# Interface edits in a minibinder against a Runella LytTR domain

The binder, a 71-residue miniprotein, covers a mostly helical surface of the HTH LytTR-type domain-containing protein from Runella. This surface combines a histidine-centred patch, a leucine-serine loop and the C-terminal helix. All structures and binding effects described here are computed, and confirming them would take experiments.

Target sequence: MMNTYSFPLSTLGLPNLMIQTSDGKRPVNISEIVFLESARNYTFAYLTDGSRVITSKTIGIFESPFAKHGFIRINKSIIANLSYITESCKNEGYAIRLLNGQWHTCSRRRTSKVKKVIKQLKTL

Starting binder sequence: MRARLAALIEAPPPFFEEAARVLKSMSKAERLEFAREVFKHASRRVRRNLKIAIALAGLPKKEVEEIRRLQ

A model of the two together, with the target as the first chain:
């Protein structure tokens, strides 16, 4: 049984992401975020339950605080949770697959760092 | 510091970046001993968290292979 300890984004000095539940709204726990995706002037957070929530903050403000907890920027649009990367592929570039089944291409300048981390995870 | 590293990888959510820094500051012998204890006694969750921290630390490939063999 997985630990369901609450860790809202306000703990990191960031605005909370809110999710609607049957009992009202609650802050999103950082551990339930599979990845963040940039969309124009806002950011989506894709959650482990398959839903997504939105914030008006641009994706860059999340990079440093989220890196503390095992997230990695893979391109200009995506910050991925290392805990939810399921596959990788080295076909004319480098791509990773996330828990939701989606593939995302690493930008060329970020590939070396991401590949090193993923390669060590596969060895272990 | 073994106690600090344990706290960082056991926290929900784990403090992976700081755990990686602590791992890099340890000697190889200390890292291997810590990994042996984790793989022998810790929960599946904590074992996985250690692996993520090791990957972020970017330890030498030979040492990563030695750690894998402790499992």
């Amino acid at each position: 049984m997985m630990n369901t300890y609450s860790f809202p984004l306000s703990t990191l000095g960031l605005p909370n992401l809110m999710i609607q539940t049957s009992d009202g709204k609650r802050p999103v726990n950082i551990s339930e975020i599979v990845f963040l995706e940039s969309a124009r002037n806002y950011t989506f957070a894709y959650l482990t339950d398959g839903s997504r929530v939105i914030t008006s903050k641009t994706i860059g403000i999340f990079e440093s605080p989220f890196a503390k907890h095992g997230f990695i920027r893979i391109n200009k649009s995506i910050i991925a949770n290392l805990s939810y990367i399921t596959e990788s592929c080295k076909n004319e570039g480098y791509a990773i697959r996330l828990l939701n089944g989606q593939w995302h291409t690493c930008s060329r300048r970020r590939t070396s760092k991401v590949k090193k981390v993923i390669k060590q995870l596969k060895t272990l | 510091m073994r106690a600090r590293l344990a706290a960082l990888i056991e926290a929900p959510p784990p403090f992976f970046e700081e755990a990686a820094r602590v791992l890099k500051s340890m000697s190889k012998a200390e890292r291997l001993e810590f990994a042996r204890e984790v793989f022998k006694h810790a929960s599946r969750r904590v074992r996985r968290n250690l692996k993520i921290a090791i990957a972020l630390a970017g330890l030498p490939k030979k040492e990563v292979e030695e750690i894998r063999r402790l499992q």

Each candidate is made from, and compared with, the best design so far. Edited positions always belong to the binder.

## F to M at position 16, R to L at 48, I to F at 54, A to E at 55

Binder F16 contacts target K68, H69 and G70, and binder R48 hydrogen-bonds to the target's S83 backbone. Binder I54 rests on target L124, and binder A55 on target V117, Q120 and L121. These edits are flagged for a large predicted affinity loss and dropped. No reliable pose emerges. Glutamate may be costly beside hydrophobic residues, but its effect is not isolated.

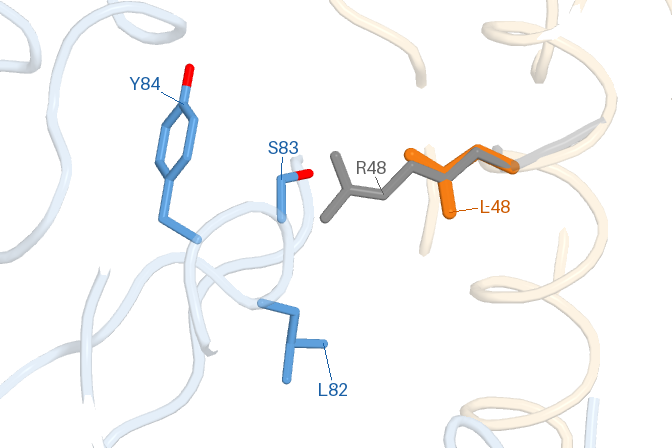
R to L at position 48, overlaid on the earlier pose near target L82, S83 and Y84, with the old side chain gray, the new one orange and target residues blue. The close-ups each come from a single predicted structure, whose polar contacts are dashed; a bond that most other predictions lack is treated as absent in the text.

## P to W at position 13, F to D at 15, A to N at 55, Q to M at 71

Binder P13 lies against target F7, I30 and H69, and binder F15 also meets that histidine. Binder A55 faces the target's C-terminal helix, and binder Q71 hydrogen-bonds to the target's L124 backbone. The edited complex is predicted to be far looser, so the edits are discarded. Its arrangement is uncertain, and no single edit can be blamed.

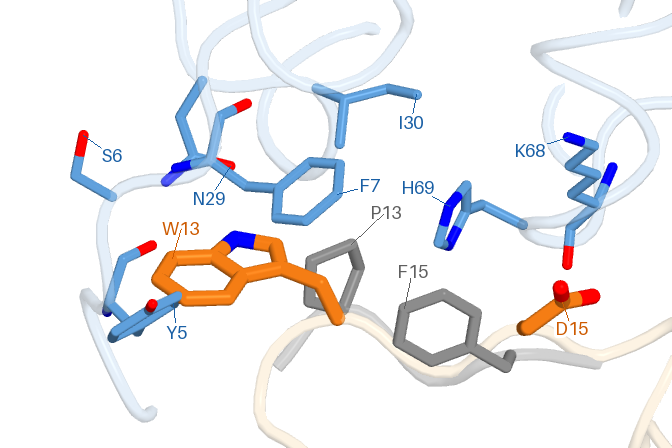
P to W at position 13 and F to D at 15, overlaid on the earlier pose near target F7, I30 and H69.

## R to V at position 48

Binder R48 leans on target S83 and hydrogen-bonds to its backbone. The variant shows sharply reduced predicted binding and is rejected. It cannot be placed reliably on the target. Short, nonpolar valine presumably cannot replace the polar contact.

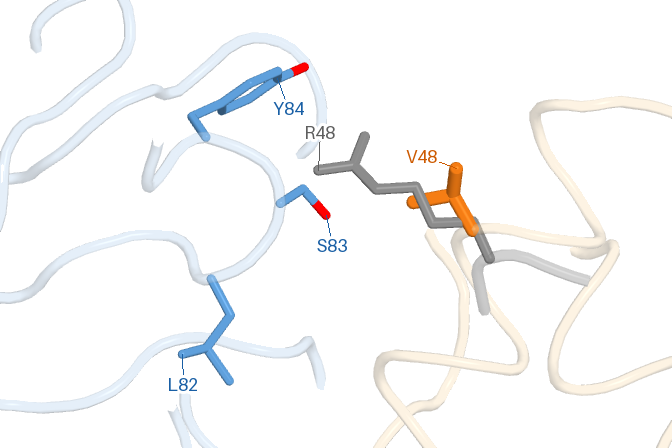
R to V at position 48, with target L82, S83 and Y84.

## L to V at position 59

Binder L59 hydrogen-bonds through its backbone to target Q120. The edit is flagged as about neutral for predicted affinity and is not kept. Valine retains the bond, which does not involve its side chain.

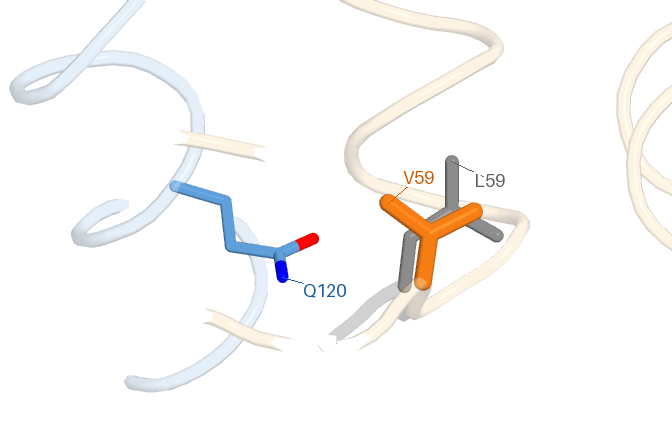
L to V at position 59, with target Q120.

## F to Y at position 16

Binder F16 shares a backbone hydrogen bond with target K68 and covers target H69 and G70. The modelled complex is likely looser with tyrosine, so phenylalanine stays. The contacts are unchanged and do not explain the loss.

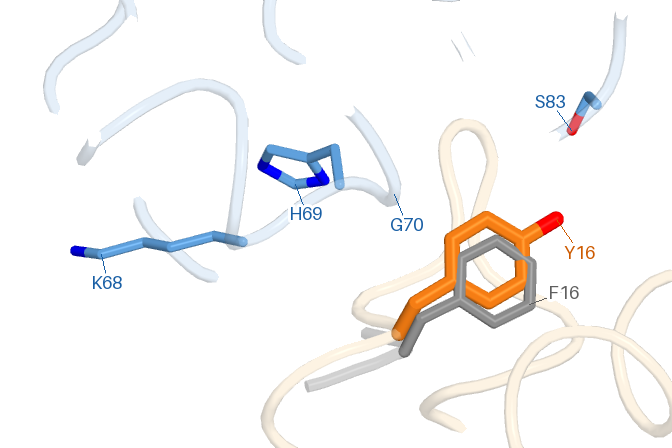
F to Y at position 16, with target K68, H69 and G70.

## K to L at position 51, L to W at 59

Binder K51 touches target L124 and hydrogen-bonds to its backbone, while the binder's L59 backbone bonds to target Q120. The variant shows much weaker computed binding and is dropped. No dependable pose is found. Losing lysine's bond at the target's C-terminus may matter, as may tryptophan's bulk.

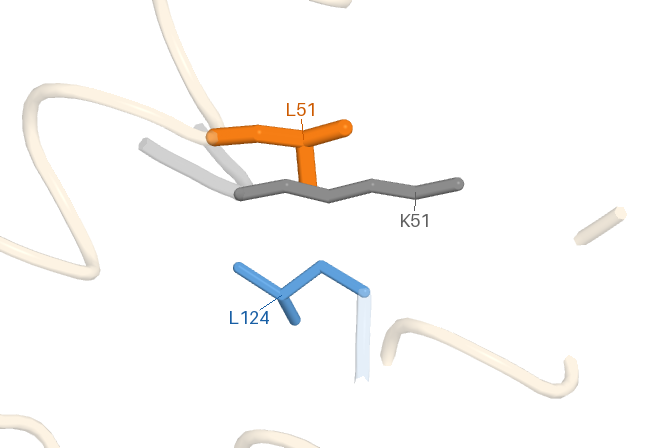
K to L at position 51, with target L124.

## A to Q at position 55, G to T at 58

Binder A55 sits against target V117, Q120 and L121, and binder G58 grazes target Q120. The pair is flagged for a large predicted affinity loss and rejected. The binding mode is unresolved, although larger side chains could crowd the target helix.

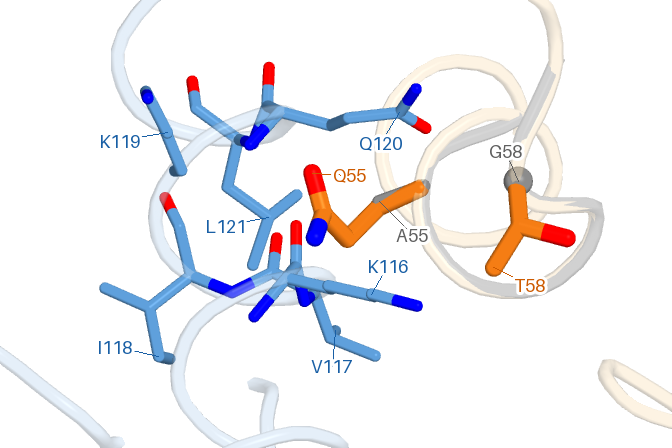
A to Q at position 55 and G to T at 58, overlaid on the earlier pose near target V117, Q120 and L121.

## K to M at position 61

Binder K61 places a positive charge near target K119. The complex bearing methionine is predicted to be tighter, making this the best design so far. M61 lies against target Q120 and T123, while binder V64 gains contact with target Q120 and binder A55 loses it. The gain probably comes from exchanging charge repulsion for packing by a flexible, neutral side chain.

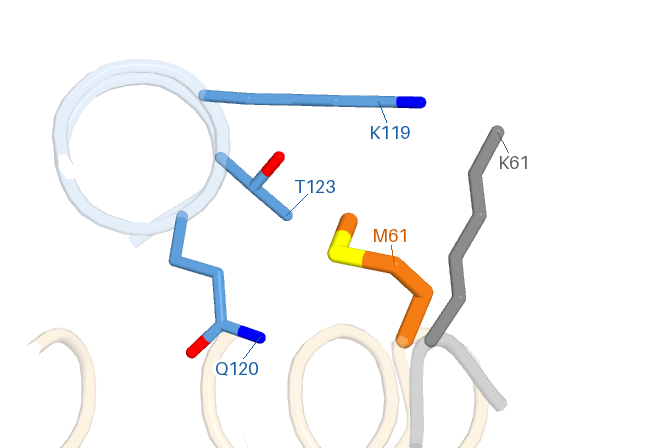
K to M at position 61, with target K119, Q120 and T123.

## F to Y at position 15, R to H at 48

Binder F15 rests on target H69, and binder R48 now only brushes target S83. The variant shows improved predicted binding, and both edits carry forward. Y15 keeps the histidine contact, while H48 packs against and hydrogen-bonds to target S83. That bond is a plausible cause, though neither edit is tested alone.

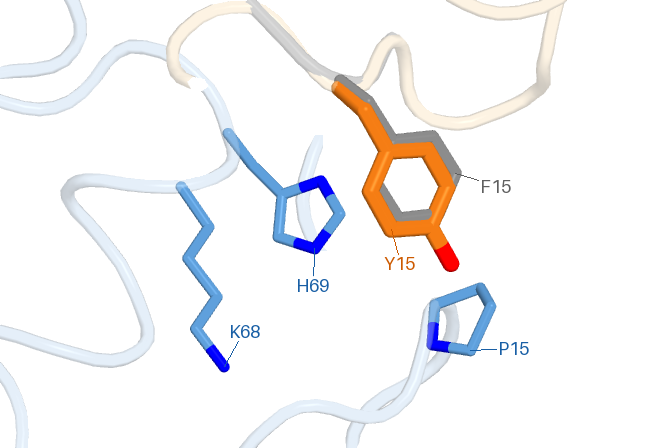
F to Y at position 15, with target P15, K68 and H69.

## P to Y at position 13, F to Y at 16, M to K at 61, V to I at 64

Binder P13 and F16 cover the patch around target H69. Binder M61 meets target K119, Q120 and T123, and binder V64 meets target Q120, T123 and L124. The set is flagged for a large predicted affinity loss and discarded. Y13 leaves target H69 and hydrogen-bonds to target N29, while Y16 and I64 preserve the earlier contacts. K61 again puts like charges together. Both K61 and Y16 fare worse in single-edit comparisons, so both probably contribute.

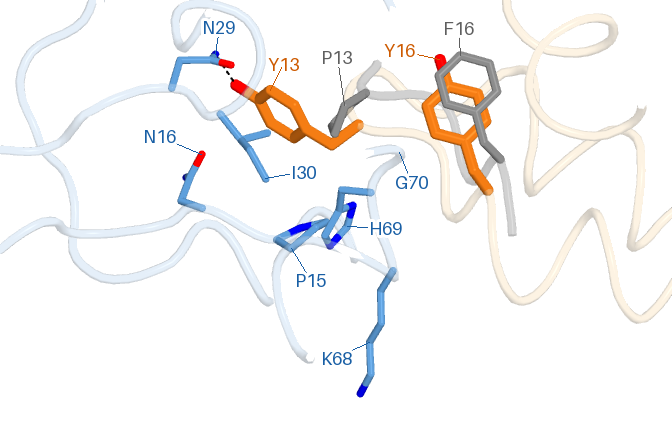
P to Y at position 13 and F to Y at 16, with target N29, I30 and H69.

## A to S at position 7, K to R at 24

Neither binder residue contacts the target consistently. The modelled complex is likely about as tight as before, and neither edit is kept. The replacements also lack steady contacts, which probably explains the result.

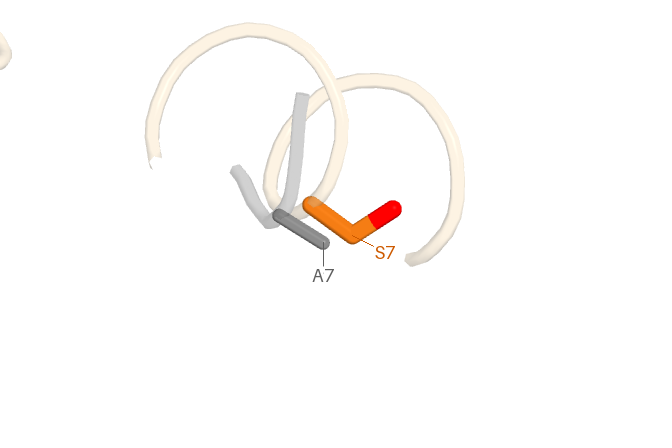
A to S at position 7, with no target residue near enough to draw.

## A to F at position 55, L to Y at 56

Binder A55 touches target L121, and binder L56 touches target L82. The variant shows greatly reduced predicted binding and is rejected. F55 meets target K116, V117 and Q120, and Y56 hydrogen-bonds to the target's A67 and G70 backbones. The pose shifts: binder H48 trades its bond to target S83 for one to the target's L82 backbone, and binder L59 loses its bond. The rings appear too bulky for the original fit.

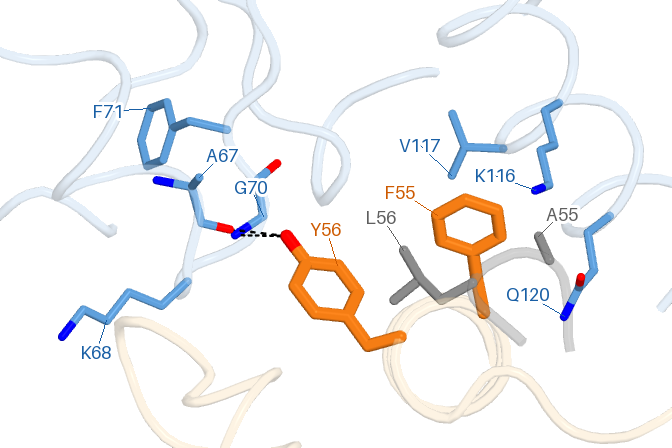
A to F at position 55 and L to Y at 56, with target A67, G70, V117 and Q120.

## P to D at position 12

Binder P12, in a loop, has no persistent target contact. The edit is flagged as leaving predicted affinity about the same and is not adopted. D12 hydrogen-bonds to target S31, perhaps merely replacing a bond to water.

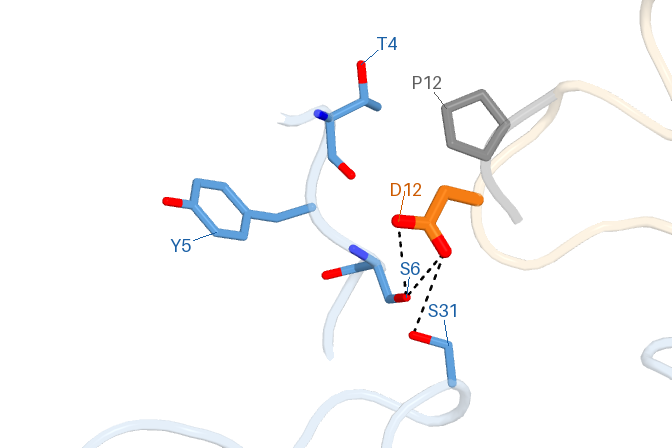
P to D at position 12, with target Y5, S6 and S31.

## P to D at position 12, F to P at 16, S to Q at 25, A to S at 42

Of these binder residues, only F16 steadily engages the target, at K68, H69 and G70. The edited complex is predicted to be tighter, and all four edits carry forward. P16 touches only target H69, D12 skims target F7, and Q25 and S42 make no steady contact. Binder positions 16 and 17 both lose their backbone bonds to target K68, so contacts do not explain the gain. Proline might stiffen the start of its helix, but its contribution is not isolated.

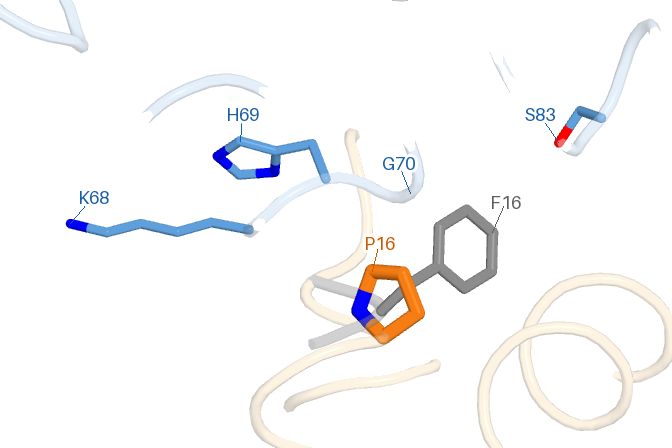
F to P at position 16, with target K68, H69 and G70.

## P to Y at position 13, H to N at 48

Binder P13 nestles against target F7, I30 and H69, and binder H48 hydrogen-bonds to target S83. The variant shows reduced predicted binding and is dropped. Y13 touches only target S6 and F7, and N48 holds no steady contact. Either change could account for the decline.

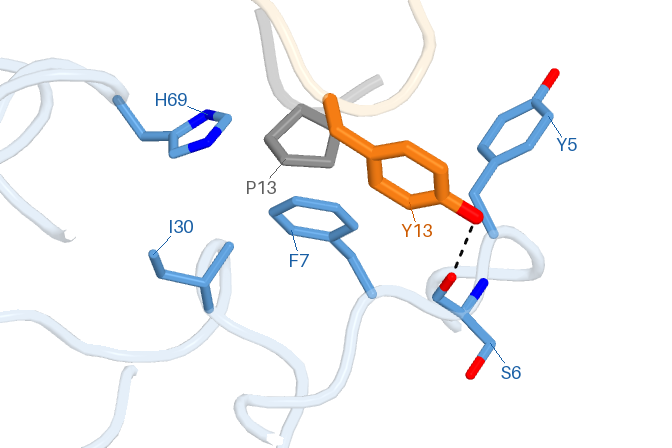
P to Y at position 13, with target S6, F7, I30 and H69.

## Y to W at position 15, L to F at 56, M to R at 61, E to D at 65

Binder Y15 contacts target H69, and binder L56 contacts target L82 and V117. Binder M61 spans target K119, Q120 and T123, the last shared with binder E65. The set is flagged for a large predicted affinity loss and rejected. W15 and F56 add contacts with target K68 and G70, respectively, but R61 disengages and D65 scarcely reaches target T123. Returning a positive charge to position 61 probably contributes.

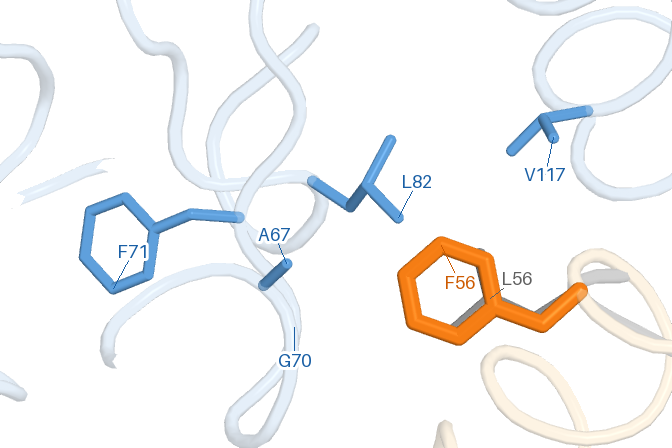
L to F at position 56, with target G70, L82 and V117.

## The retained edits and what the target favors

The best design overall carries P to D at position 12, F to Y at 15, F to P at 16, S to Q at 25, A to S at 42, R to H at 48 and K to M at 61. It is predicted to bind far better than the starting design, with a confidently modelled interface.

Final binder sequence: MRARLAALIEADPPYPEEAARVLKQMSKAERLEFAREVFKHSSRRVRHNLKIAIALAGLPMKEVEEIRRLQ

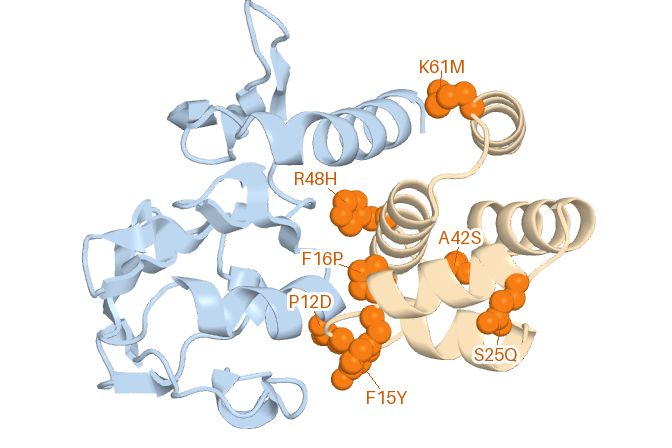
The final complex, with the target pale blue, the binder pale orange and side chains that differ from the start as orange spheres.

Around target H69, the predictions favor a compact proline at binder position 13, with tyrosine at 15 and proline at 16 supported only as parts of combined edits. At target S83, they favor a residue at binder position 48 that can reach and hydrogen-bond, such as histidine. Across target L82 and the C-terminal helix, they favor nonpolar packing by binder I52, I54, L56, V64 and I67, a small alanine at 55 and, most clearly, neutral methionine at 61. Binder K51 and Q71 supply hydrogen bonds to the target's terminal backbone.

The predictions disfavor positive charge near target K119, short nonpolar residues at binder position 48 and tyrosine at 16. Larger residues at 13 or 55 also appear best avoided, although they are tested only alongside other edits.